# Reading a nanobody interface with ApaG

The starting design is a 118-residue nanobody that sits against several β-strands and adjoining loops of its target, the Co2+/Mg2+ efflux protein ApaG from Bacteroidota. All structures and binding outcomes described here are computed, and none has been measured.

Target sequence: MQALTTHGIRIGVESDFRPGQSFPHRSQYLHVYTIHIKNYNEYPVQLISRHWDITEGDGSKKVVDGPGVVGEQPLIEPEGFHSYSSFCVLAFPLGRMSGYYTMIRLDTGEAFNVDIPAFNLVVPDLLN

Starting nanobody: QVQLVESGGGLVRPGGSLRLSCAASGSISSDSIMGWYRQAPGKQRELVARIIDASNTDYADSVKGRFTISRDNAKNAVYLQMNSLKPEDTAVYYCNALIPGTPRLDYWGQGTQVTVSS

Predicted structure:
Amino acid sequence: MQALTTHGIRIGVESDFRPGQSFPHRSQYLHVYTIHIKNYNEYPVQLISRHWDITEGDGSKKVVDGPGVVGEQPLIEPEGFHSYSSFCVLAFPLGRMSGYYTMIRLDTGEAFNVDIPAFNLVVPDLLN
Amino acid sequence: QVQLVESGGGLVRPGGSLRLSCAASGSISSDSIMGWYRQAPGKQRELVARIIDASNTDYADSVKGRFTISRDNAKNAVYLQMNSLKPEDTAVYYCNALIPGTPRLDYWGQGTQVTVSS
């Protein structure tokens, strides 16, 4: 699990390739990932939006911006925890994801970005 | 808790058509990926068709041109129109959904039998 802490918010990431839900011969490689968020601050925060940078194995890039995560803008209390899973479909057997969440601290309304640790999306048996 | 229920299977002669339906018991995000898999006796389950979004569908080579997947987000449903059916299409057909943000992520129906025989 890759993890980073930014502004007292820890983001952890784990991912897995799903061969039974992929079409390798059609250049479709499905990966699932789980995000773990821990608030170490003394104030509550709310996740407002996400930004993803996705790099394919050929070096091409895609940006994803959107409100919340999976249709939610979770409120995370002091010492609170939030986790969710999602997926990414790549055209190549190797890719990389990184990005950030924009959050607000609810006691002041101040906005800040929380880094998502970069992680590789790898098809184990096709890297050769 | 989301449950997927397939319907529309049955017995049909070669060259015939069937329309499979899969209804979800709860709301399904438009960001989900839905699909149909099948498993014949003694074989591994194989991906038949997948719909990623409104303009992205994929088909196994064995069904391309004969089967059409579609999705109705307002009804929380996915459909498989199966035309020009062959005995080789005989299998249990399963609905699948990858629903982001849910505890399970990966949801399967119980399956519906399709039998193509003279």

Residues are numbered sequentially along each chain, without an antibody numbering scheme. The binder's CDR2 and nearby framework meet target Gln21, Phe23, Arg26 and Gln28. Its CDR3 lies along the target strand running from Ser85 to Phe87 and reaches target Arg18, while binder Ile33 in CDR1 rests against target Phe87.

Each mutant is compared with the parent sequence, meaning the best design up to that point.

## CDR3 at the target strand, and the base of CDR1

The first mutant changes glycine 101 to serine and proline 103 to lysine in CDR3. Gly101 makes a backbone hydrogen bond with the backbone of target Ser85, and Pro103 has no steady contact. What follows from replacing both?

Result: The pair is predicted to strengthen binding and is carried forward. Ser101 keeps the backbone bond, and Lys103 finds no lasting partner. The loop's conformational preferences may have changed, but neither edit can be credited alone.

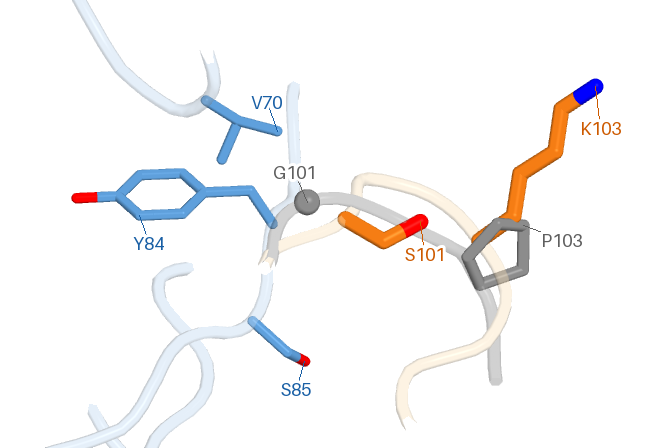
Glycine 101 to serine and proline 103 to lysine near target Val70, Tyr84 and Ser85, with old side chains gray, new ones orange and target residues blue. Throughout, dashed lines are the polar contacts of just the one model drawn; the description keeps to bonds found in a majority of the models.

Binder Met34 in CDR1 makes no steady contact with the target. Does changing methionine 34 to valine matter?

Result: This is a predicted gain, and Val34 joins the parent sequence. It makes no steady contact either, but binder Pro100 now meets target Val70 and binder Leu105 meets target Ser86, while a few framework and CDR2 contacts lapse. Position 34 usually faces a nanobody's core, so the effect is probably indirect.

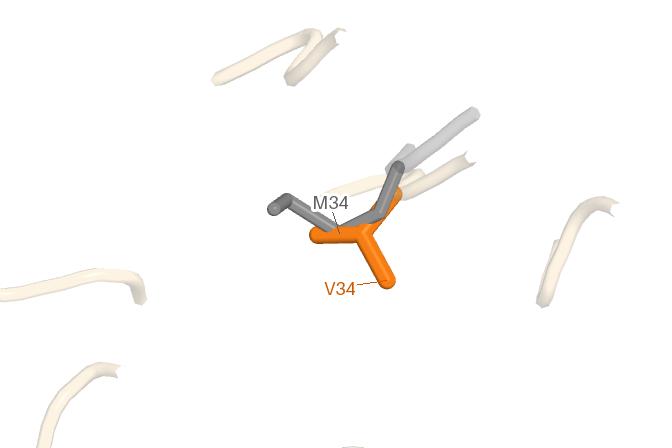
Methionine 34 to valine, with no target residue close enough to draw.

Binder Ser101 holds the backbone bond to target Ser85. How does serine 101 to threonine, which adds a methyl group, fare?

Result: It is predicted to weaken binding. The backbone bond survives, and binder Leu105 even gains contact with target Phe87, so the contacts do not explain the loss. Branching at the β-carbon, right beside the backbone, may be awkward here.

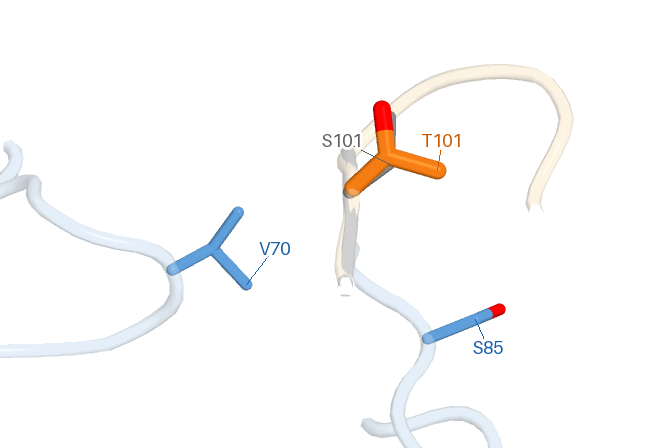
Serine 101 to threonine beside target Val70 and Ser85.

Starting again from the serine bonded to target Ser85, what about serine 101 to valine?

Result: The predicted loss is large. Val101 only grazes target Ser85, the backbone bond is gone, and binder Asn96 loses its hydrogen bond to target Gln21. Valine shares threonine's branch without its hydroxyl, which supports the idea that branching disturbs the strand pairing.

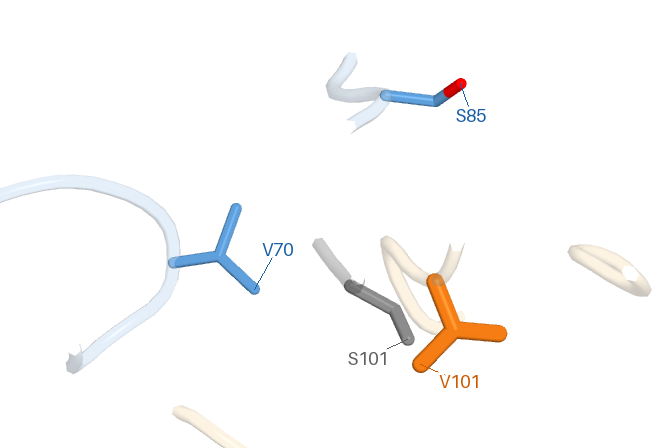
Serine 101 to valine beside target Val70 and Ser85.

## CDR2 at target Arg26 and Gln28

Binder Ile52 leans on target Gln28. Binder Asp58 lies against target Arg26, forms a salt bridge with it and hydrogen-bonds to Gln28. What happens with isoleucine 52 to asparagine plus aspartate 58 to phenylalanine?

Result: The mutant is predicted to be strongly deleterious, and the nanobody can no longer be placed reliably. Phenylalanine can supply neither the charge nor the hydrogen bond of aspartate, a plausible cause, though Asn52 may contribute.

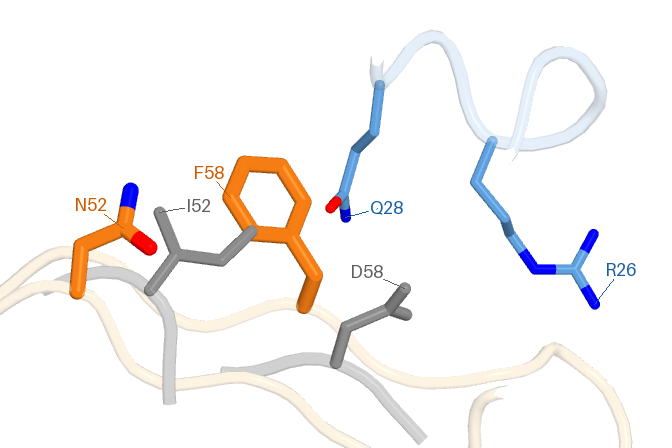
Aspartate 58 to phenylalanine and isoleucine 52 to asparagine near target Arg26 and Gln28.

## Along CDR3 and its neighbouring loops

Binder Asn96 hydrogen-bonds to target Gln21, while binder Thr102 brushes target Val70, Glu72 and His82 through Tyr84. What is the effect of asparagine 96 to serine with threonine 102 to lysine?

Result: Binding is predicted to weaken. Lys102 forms a salt bridge with target Glu72, but Ser96 has no steady contact and binder Pro100 leaves target Val70. An exposed salt bridge may be too little to repay these losses, although the two edits cannot be separated.

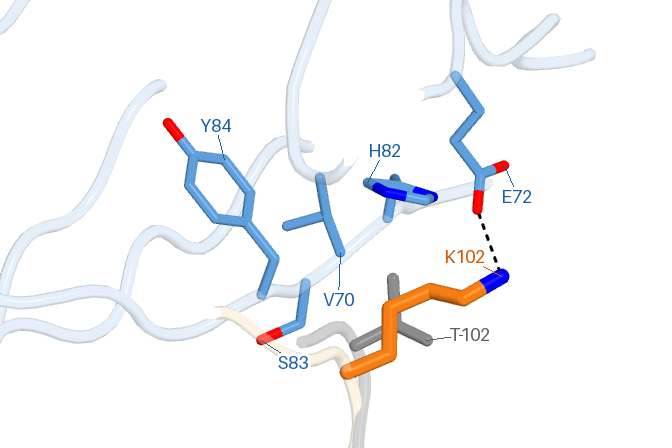
Threonine 102 to lysine near target Val70, Glu72, His82, Ser83 and Tyr84.

Binder Leu98 nestles against target Gln21, Leu30 and Phe87, and binder Pro100 against target Val70, Ser86 and Phe87. How does this patch respond to leucine 98 to methionine and proline 100 to leucine?

Result: A large loss is predicted, with no dependable binding pose. Both replacements are hydrophobic, so greasiness alone appears insufficient. The patch may need the original shapes, or the stiffness that proline gives the loop.

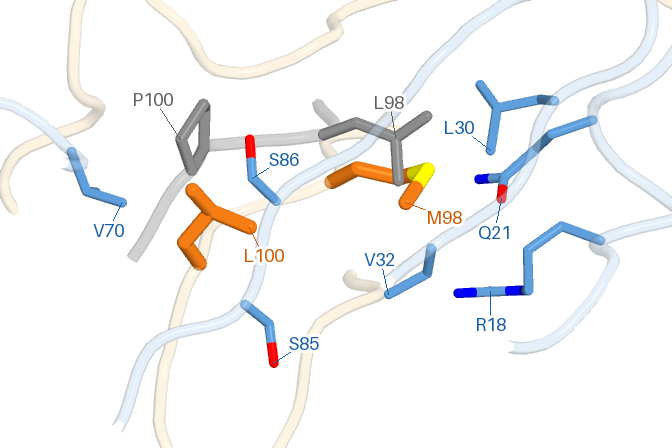
Leucine 98 to methionine and proline 100 to leucine, with target residues including Gln21, Leu30, Val70 and Ser86.

The next mutant combines aspartate 31 to proline, tyrosine 59 to phenylalanine and leucine 98 to valine. Asp31 in CDR1 skims target Phe87, the backbone of Tyr59 in CDR2 bonds to target Arg26, and Leu98 has the contacts just described. What do the three edits do together?

Result: They are predicted to weaken binding sharply, and the pose again becomes uncertain. The shorter valine may fail to reach target Leu30 and Phe87, or proline may distort CDR1. This mutant cannot tell us which edit is responsible.

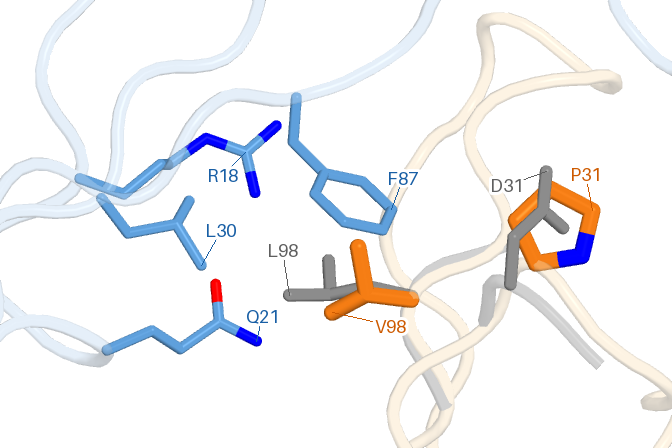
Leucine 98 to valine and aspartate 31 to proline, overlaid on the parent's pose near target Arg18, Gln21, Leu30 and Phe87.

Now take aspartate 31 to leucine, proline 100 to alanine and threonine 102 to asparagine. Asp31 and Thr102 touch the target only lightly, whereas Pro100 sits against target Val70, Ser86 and Phe87. Which way does this one go?

Result: It brings a large predicted loss. Leu31 reaches target Val70 and Asn102 meets target Tyr84, but Ala100 no longer touches target Phe87, and binder Leu105 leaves target Ser85 and Ser86. Loosening along the strand may outweigh the new contacts.

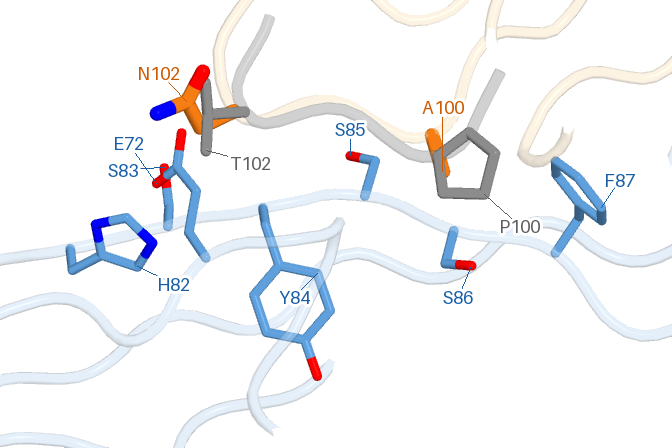
Proline 100 to alanine and threonine 102 to asparagine, with target residues including Tyr84, Ser85, Ser86 and Phe87.

Binder Ser30 in CDR1 and Arg104 in CDR3 have no steady partners, while binder Leu105 contacts target Val32, Ser85 and Ser86. What comes of serine 30 to glycine, arginine 104 to glutamate and leucine 105 to alanine?

Result: The combination is predicted to be beneficial, and all three edits enter the parent sequence. Ala105 gives up target Val32 but keeps both serines, and Glu104 lightly touches Ser85. The backbone of binder Lys103 now bonds to target Ser85, and binder Trp108 meets target Gln21, though binder Asp61 loses a salt bridge to target Arg26. A smaller residue at 105 may let the loop settle onto the strand, but no edit is isolated.

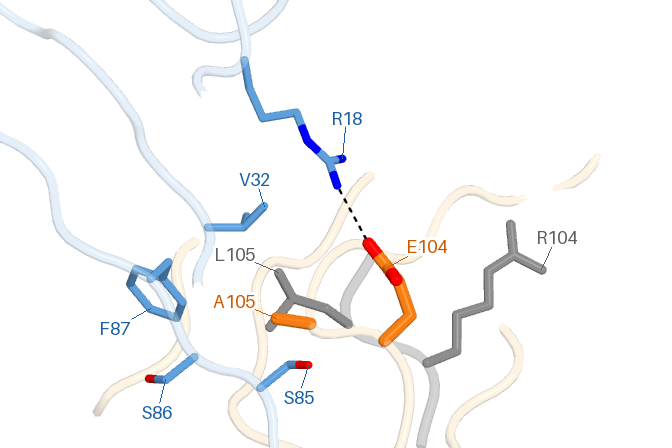
Leucine 105 to alanine and arginine 104 to glutamate near target Arg18, Val32, Ser85, Ser86 and Phe87.

## The CDR2 side chains and the tip of CDR3

Binder Asp58 still pairs with target Arg26 and Gln28. What does aspartate 58 to leucine, similar in shape but uncharged, do on its own?

Result: It is predicted to be strongly deleterious. Leu58 still lies against Arg26, but the salt bridge and the hydrogen bond to Gln28 are gone. Together with the earlier phenylalanine mutant, this suggests that the site needs the carboxylate's chemistry.

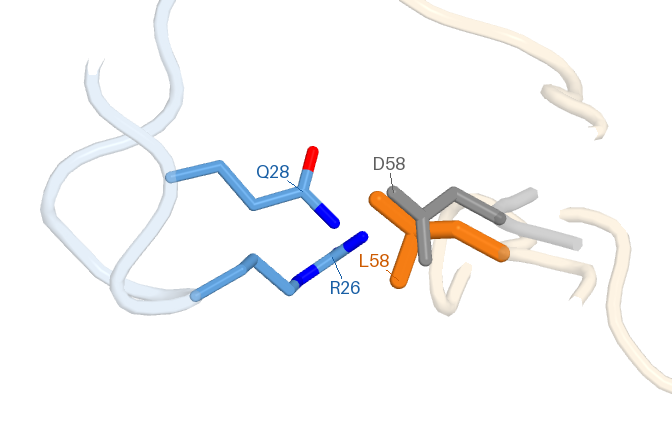
Aspartate 58 to leucine beside target Arg26 and Gln28.

Binder Arg50 in CDR2 rests on target Phe23 and hydrogen-bonds to target Gln28 and the backbone of target Gln21. Binder Thr102 makes only glancing contacts. How does arginine 50 to histidine with threonine 102 to tyrosine compare?

Result: Predicted binding falls steeply. Tyr102 spreads over target Val70, Glu72, His82 and Tyr84 and hydrogen-bonds to Glu72. His50 keeps Phe23 and Gln28 but loses the bond to the Gln21 backbone. Histidine may be too short, or the tyrosine may displace CDR3, since binder Ala105 also leaves target Ser86.

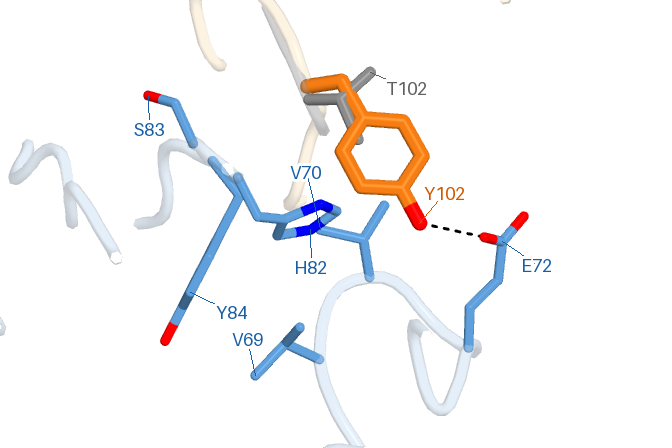
Threonine 102 to tyrosine, with target residues including Val70, Glu72, His82 and Tyr84.

## CDR3 from target Arg18 to the Ser85 strand

Binder Ser101 remains bonded to target Ser85, but its loop now carries Glu104 and Ala105. What does serine 101 to valine do in this setting?

Result: Once more, a large loss is predicted. The backbone bonds from binder positions 101 and 103 to target Ser85 both disappear, as does the bond from binder Asn96 to target Gln21. Valine's poor fit seems to belong to the position, since it recurs with different neighbours.

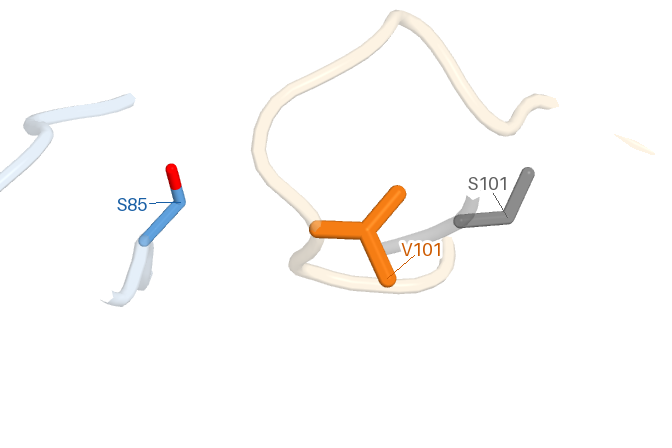
Serine 101 to valine beside target Ser85, with the parent overlaid on the mutant's pose.

Binder Asp106 forms a salt bridge with target Arg18 and a hydrogen bond with target Gln21. What is the consequence of aspartate 106 to glutamine, which stays polar but has no charge?

Result: The edit is predicted to weaken binding greatly. Gln106 loses both interactions and only brushes Gln21, and binder Ser101 loses its backbone bond to target Ser85. New contacts from binder Asp31 and Ile52 do not compensate. The aspartate probably anchors CDR3, so its removal is felt along the loop.

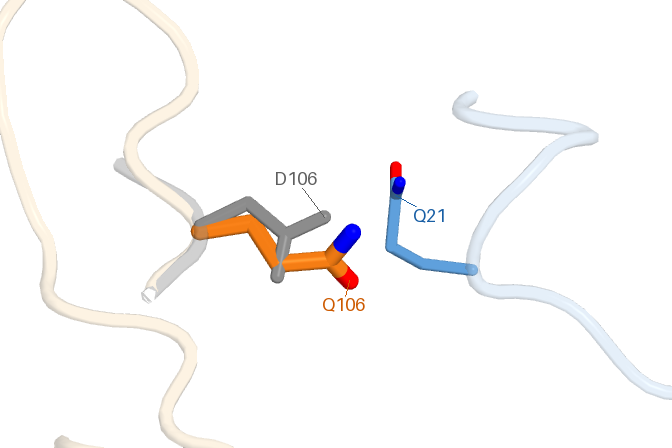
Aspartate 106 to glutamine near target Gln21, with the parent overlaid on the mutant's pose.

Return to binder Ser101 and its backbone bond to target Ser85. What about serine 101 to methionine?

Result: This edit is predicted to strengthen binding, and it is kept. Met101 preserves the bond, adds a backbone hydrogen bond to target Ser86 and fits against target Arg50, Val69, Val70 and Tyr84. Binder Thr102 also pairs with the Ser85 backbone. Unlike threonine and valine, methionine has no β-branch, so it can probably reach this largely nonpolar patch without disturbing the strand pairing.

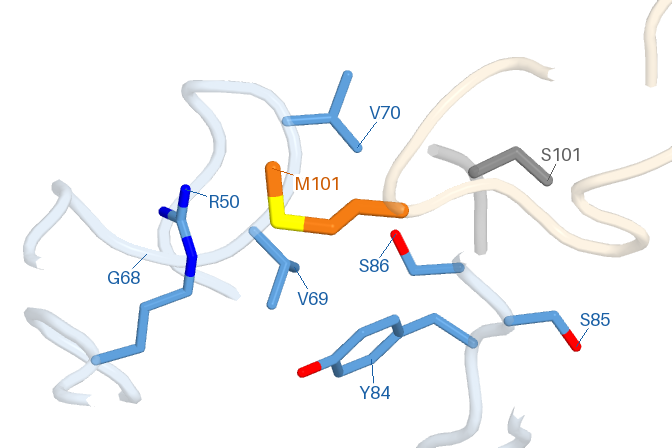
Serine 101 to methionine among target residues including Arg50, Val69, Val70 and Tyr84, with the parent overlaid on the mutant's pose.

With binder Thr102 now paired to the backbone of target Ser85, how does threonine 102 to proline fare?

Result: The outcome is a large predicted loss. Pro102 makes no steady contact, the nanobody shifts, and binder Met101 loses touch with target Arg50. Proline lacks an amide hydrogen and restricts the backbone, and either property could break the pairing.

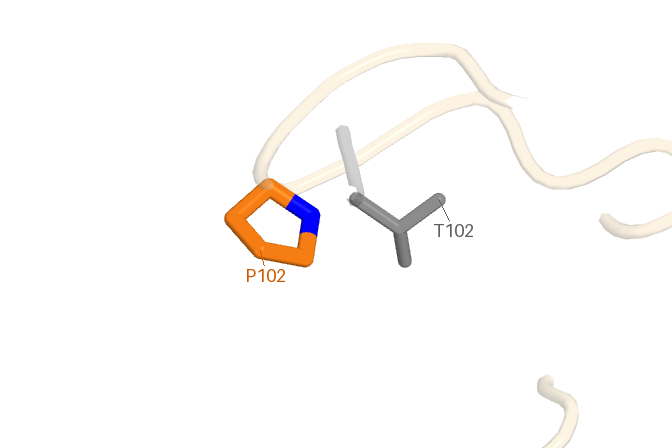
Threonine 102 to proline, with the parent overlaid on the mutant's pose and no target residue close enough to draw.

Binder Pro100 rests against target Phe87. What happens when proline 100 to leucine is the only edit?

Result: It is predicted to be strongly deleterious, leaving no trustworthy pose. This edit could therefore account for the earlier loss when it accompanied Met98. Proline's compact ring probably both fits Phe87 and shapes the loop.

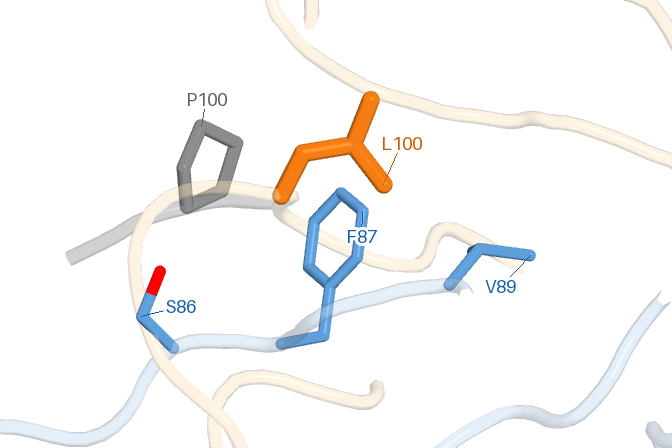
Proline 100 to leucine, overlaid on the parent's pose near target Ser86, Phe87 and Val89.

## What ApaG asks of a binder

The best design is the Met101 mutant, which also carries Gly30, Val34, Lys103, Glu104 and Ala105. It is predicted to bind far better than the starting design, with a confidently modelled interface.

Final nanobody: QVQLVESGGGLVRPGGSLRLSCAASGSISGDSIVGWYRQAPGKQRELVARIIDASNTDYADSVKGRFTISRDNAKNAVYLQMNSLKPEDTAVYYCNALIPMTKEADYWGQGTQVTVSS

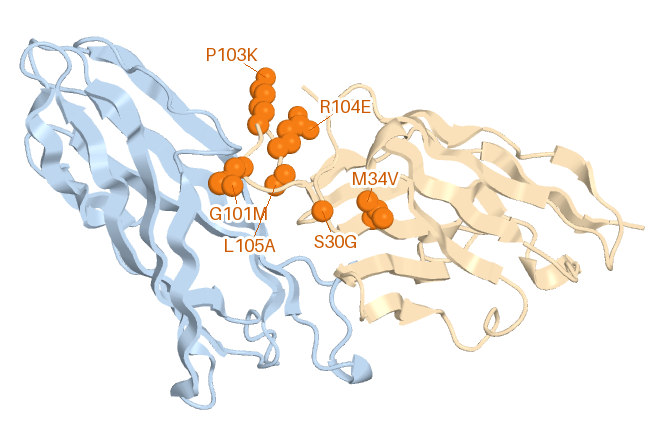
The final complex, with the target pale blue, the binder pale orange and side chains that differ from the start as orange spheres.

The predictions favor a CDR3 whose backbone, at positions 101 to 103, hydrogen-bonds to target Ser85. At 101 they favor a long, unbranched, nonpolar side chain that reaches target Val69, Val70 and Tyr84. They also favor Pro100 against target Phe87 and aspartates at 58 and 106, facing target Arg26 and Arg18. Binder Arg50, Asn96 and Leu98 look worth keeping, and a small residue fits at 105, though these positions were changed only in combinations.

The predictions disfavor β-branched residues at 101, proline at 102, leucine at 100 and neutral replacements for either aspartate. New contacts with target Glu72 bring no predicted gain in the mutants that make them, so the strand pairing and the charged anchors appear to come first.